# A minibinder on a bumblebee PDZ domain

The surface that the binder covered on PDZ and LIM domain protein 4-like, from Bombus, ran from a groove between a strand and a helix, across a patch of arginines and nonpolar side chains, to the target's C-terminal tail. The 63-residue binder placed its own C-terminus in the groove and laid its helix across the neighbouring face. All structures and effects described here came from computational prediction, and none was confirmed by experiment.

Target sequence: MDVDIKLSRSSNQAWGFRLSGGADFSFPMTVVRVSLGGLADQAGLKAGDIVTKVNGEAIQHLRHCEVRERLVNSGNEIMLSVVRNLKFKRAV

Starting binder: QFEEEAEDLYNIGAAVARHEGFSEDENVTIEVEVKDSGKLVATVRAPGGFEHKFDEDDLGDEV

Co-folded model of the target and the binder:
């Protein structure tokens, strides 16, 4: 069901993805974009992925800033549990 | 860049629809349009008269 994506880095480089959503938004924590060739891309994170856990802890109840704090506080290793996206029709 | 932002908004729209409990089998559409200002606006439409609009202000943060 969930896919676990482990990210590791050795410096302060960006993880290489854009994140939006949270309990204070009308949509869940969502990976909006993954930078081609970045750490997240190399680890298998996909645009559209919905984040369900950070380091094994559920985050659906957390506001956006609280999830970001957990990512920041995790230093150079994080594990994201995600659900792959659903595909809906794009209006022409 | 413009095309990339449209995809970003589409991905958020899909998350909105999923959050509302709609499935891929339902008649859900996500439309991304350009305003006169050049800004992108996205609209999720679904059965029962559901409609949700959002724009580039919802794109979140780089990590």
């Amino acid at each position: 069901m969930d896919v676990d994506i482990k990210l590791s880095r050795s410096s302060n480089q960006a993880w290489g993805f854009r994140l939006s959503g949270g309990a204070d938004f009308s949509f869940p924590m969502t990976v909006v974009r993954v930078s081609l060739g970045g750490l997240a891309d190399q680890a298998g994170l996909k645009a559209g992925d919905i984040v369900t856990k950070v380091n094994g802890e559920a985050i659906q109840h957390l506001r956006h800033c609280e999830v970001r704090e957990r990512l920041v506080n995790s230093g150079n290793e994080i594990m994201l549990s995600v659900v792959r996206n659903l595909k809906f029709k794009r209006a022409v | 860049q413009f095309e990339e932002e449209a995809e970003d908004l589409y991905n958020i729209g899909a998350a909105v629809a999923r959050h509302e409990g709609f499935s891929e089998d339902e008649n859900v559409t996500i439309e991304v349009e350009v305003k006169d200002s050049g800004k992108l606006v996205a609209t999720v439409r679904a059965p029962g008269g559901f409609e949700h609009k959002f724009d580039e202000d919802d794109l979140g943060d780089e990590v």

Each mutant carried changes in the binder and was compared with the parent, the best design up to that point.

## The binder's helix

The first mutant, p.Asp8Glu, lengthened a helix residue that lay against the target's Val32 and formed a salt bridge with its Arg33. Predicted affinity was essentially unchanged, and the parent was kept. Glu8 preserved these contacts and also reached the target's Arg18, but the extra charge pairing brought no evident benefit here.

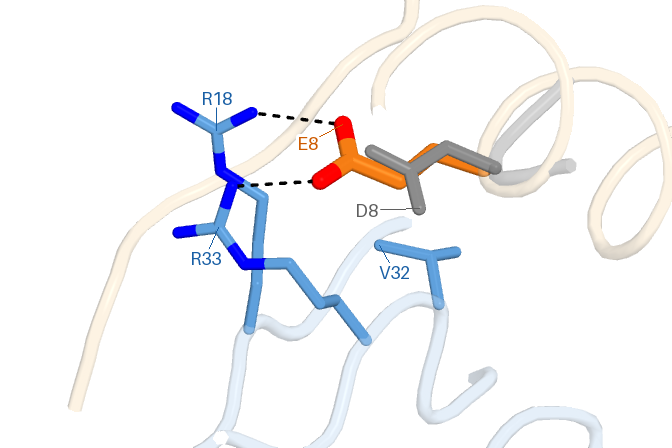
The p.Asp8Glu change beside target Arg18, Val32 and Arg33, with the old side chain gray, the new one orange and target residues blue. Only one of the repeated predictions is pictured each time, with dashes for its possible hydrogen bonds; the text counts only contacts that most of the models share.

Farther along the helix, p.Val16Leu replaced a valine resting on the target's Phe27. The change was expected to enhance affinity, and this mutant became the parent. Leu16 only grazed the target's Ser26 and Phe27, but the binder's Phe54 now met Phe27. The benefit may therefore have been indirect, through better seating of that aromatic ring.

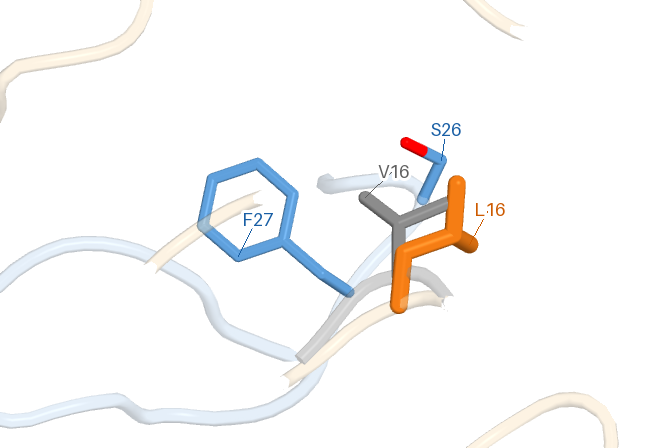
The p.Val16Leu change with target Ser26 and Phe27.

## Contacts at the groove and the tail

In p.Ile30Phe + p.Gly60Ala, the first-strand isoleucine had touched the target's Phe88 and paired through its backbone with Lys89 and Ala91; the loop glycine had made a backbone hydrogen bond to the target's Arg18. The pair was expected to reduce affinity and was discarded. Those contacts survived, and Ala60 added contact with the target's Arg18, Leu19 and Val32, but the binder's Asp61 lost its packing against the target's Arg68. Crowding near the groove was plausible, although neither change was tested alone.

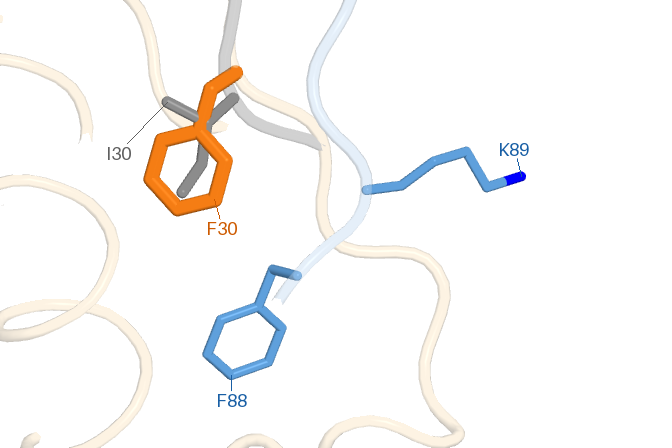
The p.Ile30Phe change with target Phe88 and Lys89.

The mutant p.Phe54Asp + p.Val63Ala altered the third-strand phenylalanine beside the target's Phe27 and the terminal valine, whose side chain met the target's Phe17 and Leu19. It was expected to reduce affinity and was set aside. Asp54 scarcely reached Phe27, while Ala63 kept its backbone hydrogen bonds but lost Leu19. Both changes removed nonpolar surface, so either could have been responsible.

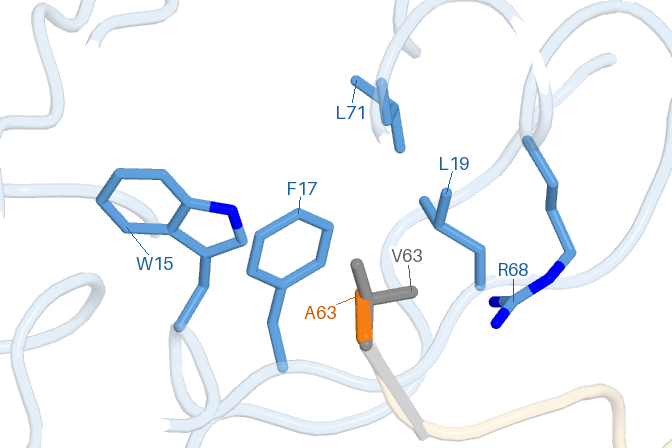
The p.Val63Ala change amid target Trp15, Phe17, Leu19, Arg68 and Leu71.

Two helix positions changed in p.Ala14Met + p.Arg18Leu: the alanine had faced the target's Phe88, and the binder's Arg18 had lain along the target's Ile50 and Leu86. A reduction in affinity was expected, so the parent stayed. Met14 still touched Phe88, and Leu18 exchanged Leu86 for the target's Asn85. The binder's Glu24 and Ile30 also lost contacts with the tail, suggesting that the pair had displaced it.

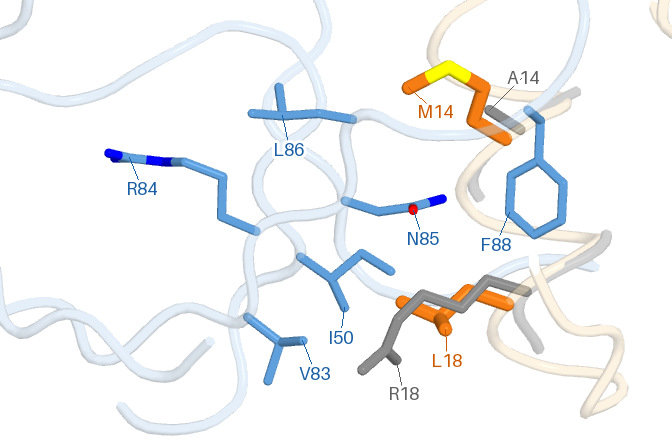
The p.Ala14Met + p.Arg18Leu changes with target Ile50, Asn85, Leu86 and Phe88.

The loop before the binder's terminal strand carried p.Leu59Ile + p.Gly60Asn. Leu59 had brushed the target's Arg18, Leu19, Ser20 and Val32, and Gly60 had bonded to the same arginine through its backbone. This mutant was expected to reduce affinity and was dropped. Asn60 hydrogen-bonded to that arginine and touched Val32, but Ile59 only skimmed Ser20, and the binder's Phe54 left the target's Phe27. The loop may have needed glycine's flexibility, though the isoleucine could equally have been at fault.

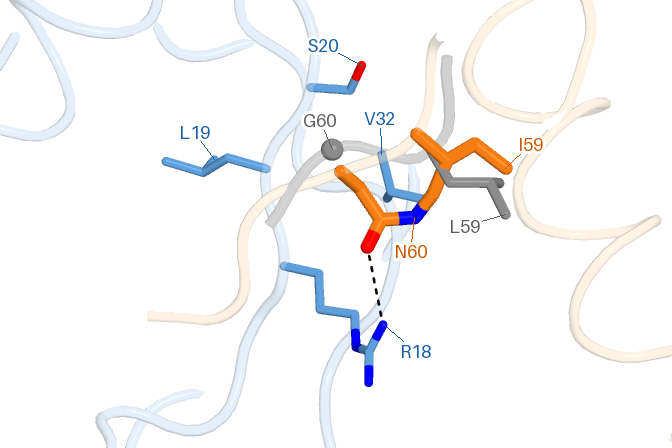
The p.Leu59Ile + p.Gly60Asn changes with target Arg18, Leu19, Ser20 and Val32.

## The arginine patch and the flanking loops

The change p.Asp8Glu returned, now alongside Leu16, with the aspartate still contacting the target's Val32 and Arg33. This time it was expected to enhance affinity and was carried forward. Glu8 bridged the target's Arg18 and Arg33 as before, so those salt bridges alone did not explain the difference. The binder's Leu16 settled against the target's Ser26, and its Leu59 against the target's Arg18, hinting that the value of the longer acid depended on the surrounding fit.

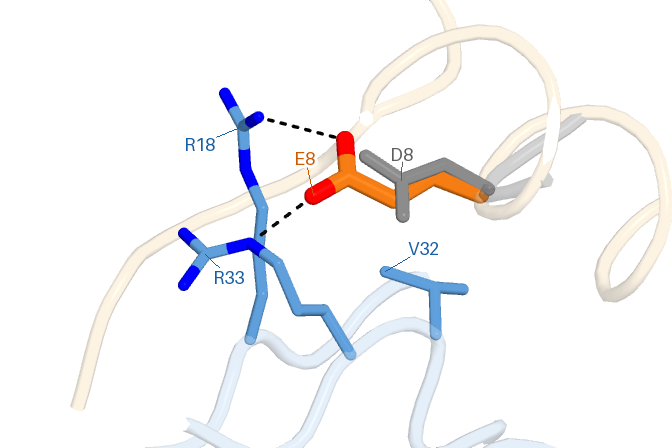
The p.Asp8Glu change with target Arg18, Val32 and Arg33.

With p.Asp58Gln, a neutral side chain replaced a loop aspartate whose backbone bonded to the target's Ser20. The change was expected to reduce affinity and was not retained. Gln58 kept the bond and reached the target's Phe25 and Phe27, but the binder's Leu16, Phe54 and Leu59 all lost packing. The longer side chain probably gained its contacts at their expense.

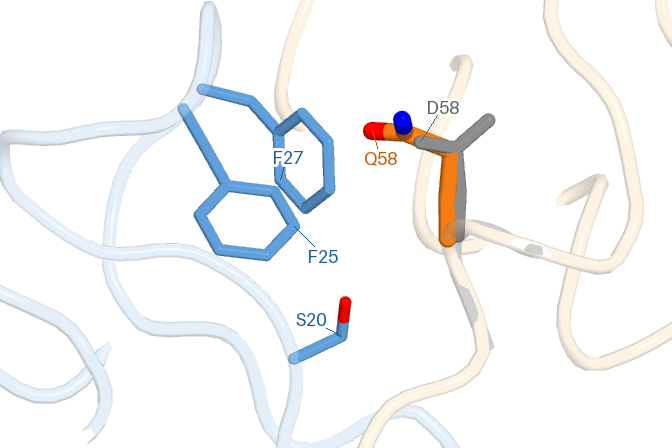
The p.Asp58Gln change with target Ser20, Phe25 and Phe27.

In another loop, p.Glu24Leu replaced a glutamate that touched the target's Leu86 and Lys87 and hydrogen-bonded to the Lys87 backbone. Affinity was expected to stay about the same, and the parent remained. Leu24 gave up the bond and added contact with the target's Phe88, which the binder's Ala14 lost. The gains and losses apparently cancelled.

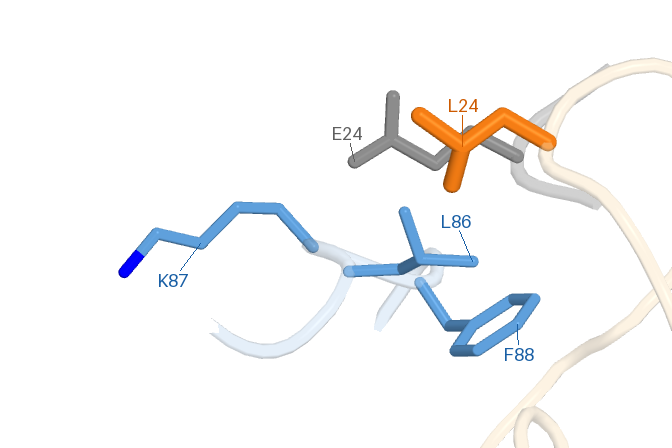
The p.Glu24Leu change with target Leu86, Lys87 and Phe88.

The third-strand histidine exchanged in p.His52Ile had only faint contact with the target's Ser26 in this parent. The mutant was expected to reduce affinity and was rejected. Ile52 made no lasting contact with the target, and the binder's Leu16 and Phe54 drew away from Ser26 and Phe27. Histidine may have helped to organize this corner.

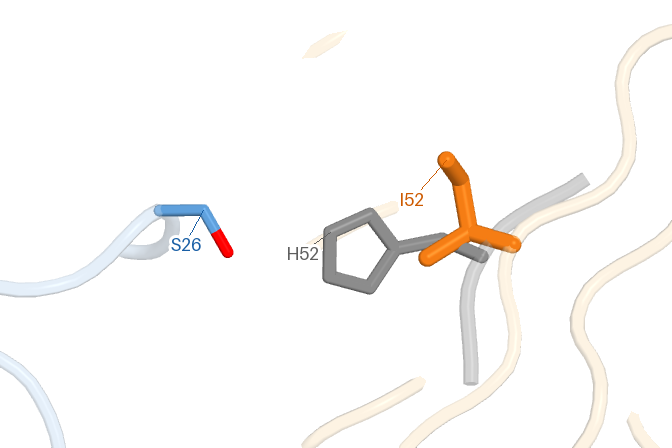
The p.His52Ile change with target Ser26.

Next, p.Leu59Ile was tested alone, at a loop leucine that now lay against the target's Arg18 and bonded to it through the backbone. Reduced affinity was expected, and leucine was kept. Ile59 made only glancing contact with that arginine and the target's Ser20, and the binder's Glu62 lost its salt bridge to the target's Arg33. Branching close to the backbone probably suited this loop poorly, as it may have in the earlier double mutant.

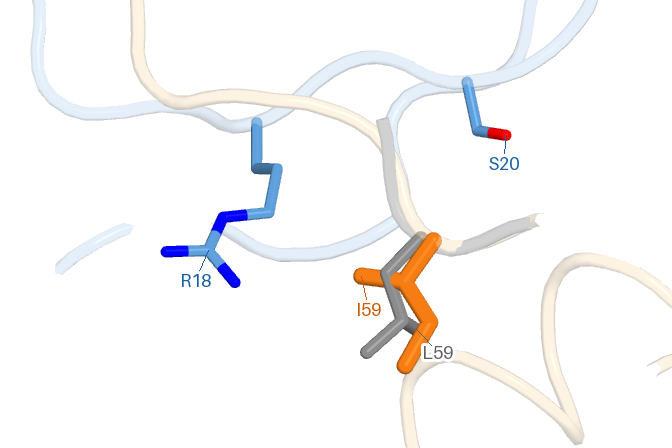
The p.Leu59Ile change with target Arg18 and Ser20.

## The helix face and the first strand

The helix asparagine replaced in p.Asn11Leu had hydrogen-bonded to the backbone of the target's Val32 and touched its Gly48. The change was expected to enhance affinity and entered the parent. Leu11 nestled against the target's Val32, Ala47 and Gly48, while its backbone bonded to the target's Asn85. Covering this largely nonpolar patch seemed to be worth more than the asparagine's hydrogen bond.

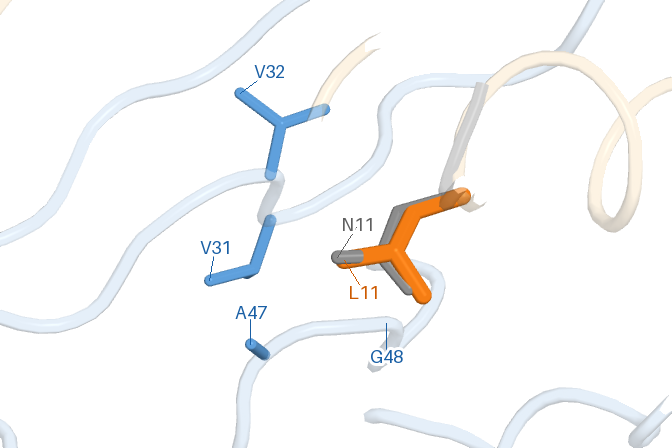
The p.Asn11Leu change with target Val31, Val32, Ala47 and Gly48.

In p.Ala6Lys + p.Glu31Leu, the helix alanine had been marginally in touch with the target's Arg90, and the first-strand glutamate had rested on its Ala91. Together the changes were expected to enhance affinity, and both were carried forward. Lys6 remained peripheral, whereas Leu31 covered the target's Ala91 and Val92. Nonpolar contact with the tail was a plausible explanation, but neither change was isolated.

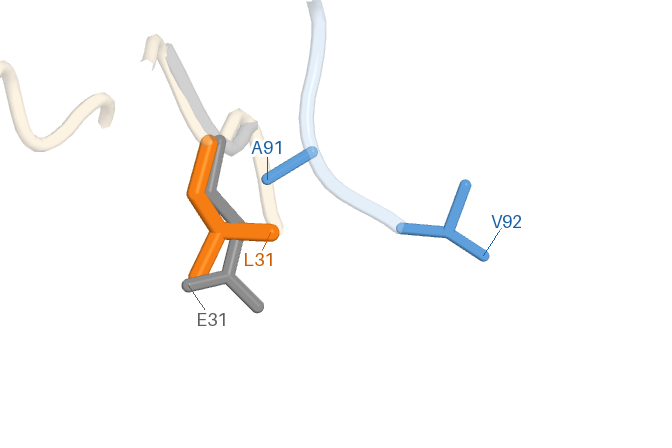
The p.Glu31Leu change with target Ala91 and Val92.

The mutant p.Leu16Val + p.Leu59Asn changed the helix leucine on the target's Ser26 and the loop leucine, by now just skirting its Ser20. It was expected to reduce affinity sharply and was abandoned. Val16 returned to the target's Phe27, and Asn59 made a backbone bond to the target's Arg18, while the binder's Leu11, Ile12 and Ala15 lost contacts. Undoing the earlier gain at position 16 probably contributed, but the share due to Asn59 was unknown.

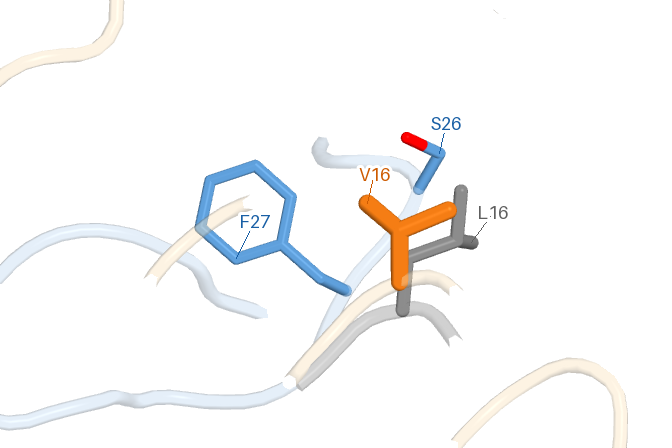
The p.Leu16Val change with target Ser26 and Phe27.

The change p.Glu8Arg reversed the charge of the helix residue bridging the target's Arg18 and Arg33. A large reduction in affinity was expected, and glutamate was retained. Arg8 lost those salt bridges and pressed against the target's Arg18, which also lost its pairing with the binder's Glu62. Repulsion between like charges was the likely cause.

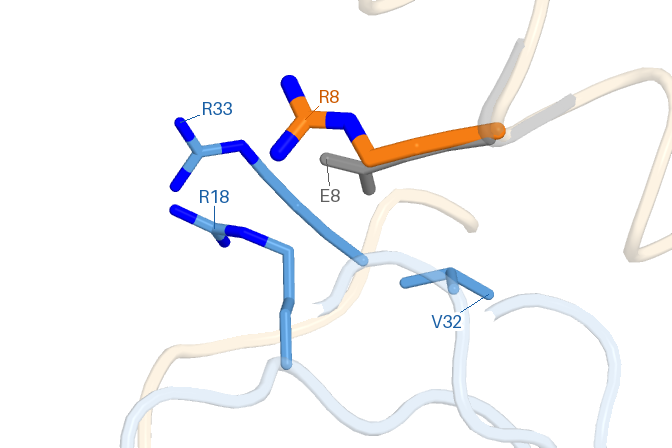
The p.Glu8Arg change with target Arg18, Val32 and Arg33.

In p.Ala15Ile + p.Ile30Gln, the helix alanine had fitted against the target's Thr30 and Ile50, and the strand isoleucine had touched its Phe88 and paired with its tail backbone. The combination was expected to reduce affinity greatly and was discarded. Ile15 added contact with the target's Pro28, but Gln30 had no persistent contact, and the binder's Glu7 and Tyr10 also lost polar links to the tail. Release of the tail probably mattered, whether caused by the polar glutamine, the bulkier Ile15 or both.

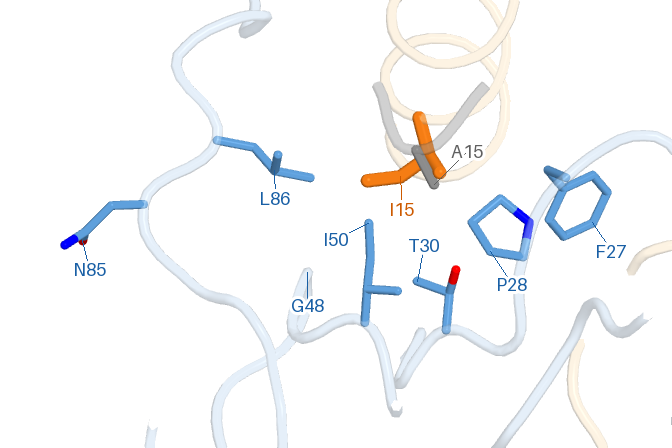
The p.Ala15Ile change with target Pro28, Thr30, Ile50 and neighbouring residues.

## The assembled interface

The best design carried p.Ala6Lys + p.Asp8Glu + p.Asn11Leu + p.Val16Leu + p.Glu31Leu. Its interface was modelled with confidence, and its expected affinity was far greater than that of the starting binder.

Final binder: QFEEEKEELYLIGAALARHEGFSEDENVTILVEVKDSGKLVATVRAPGGFEHKFDEDDLGDEV

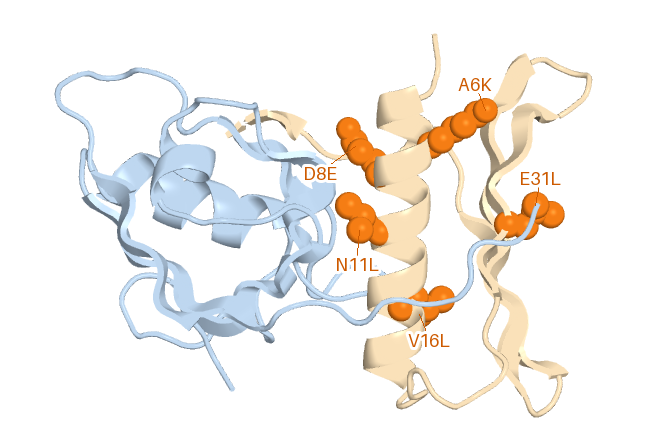
The whole final complex, with the target pale blue, the binder pale orange and side chains that differ from the start as orange spheres.

## What the target asks of a binder

The predictions favored an acid at binder position 8, ultimately glutamate, facing the target's Arg18 and Arg33, and leucine at position 11 over its Val32, Ala47 and Gly48. Around the target's Ser26 and Phe27, they favored the binder's Leu16, His52 and Asp58. Evidence from paired changes also supported nonpolar binder residues at 30 and 31 along the tail, phenylalanine at 54, and a terminal valine in the groove, where the binder's Asp61 paired with the target's Arg68. Binder position 24 accepted glutamate or leucine.

The predictions argued against positive charge at binder position 8, glutamine at 58 and isoleucine at 52 or 59. Less certainly, they discouraged enlarging the binder's Ala14, Ala15 or Gly60, or shortening its Arg18. A new contact was generally a poor bargain when neighbouring residues lost their hold on the target's Phe27 loop or its tail.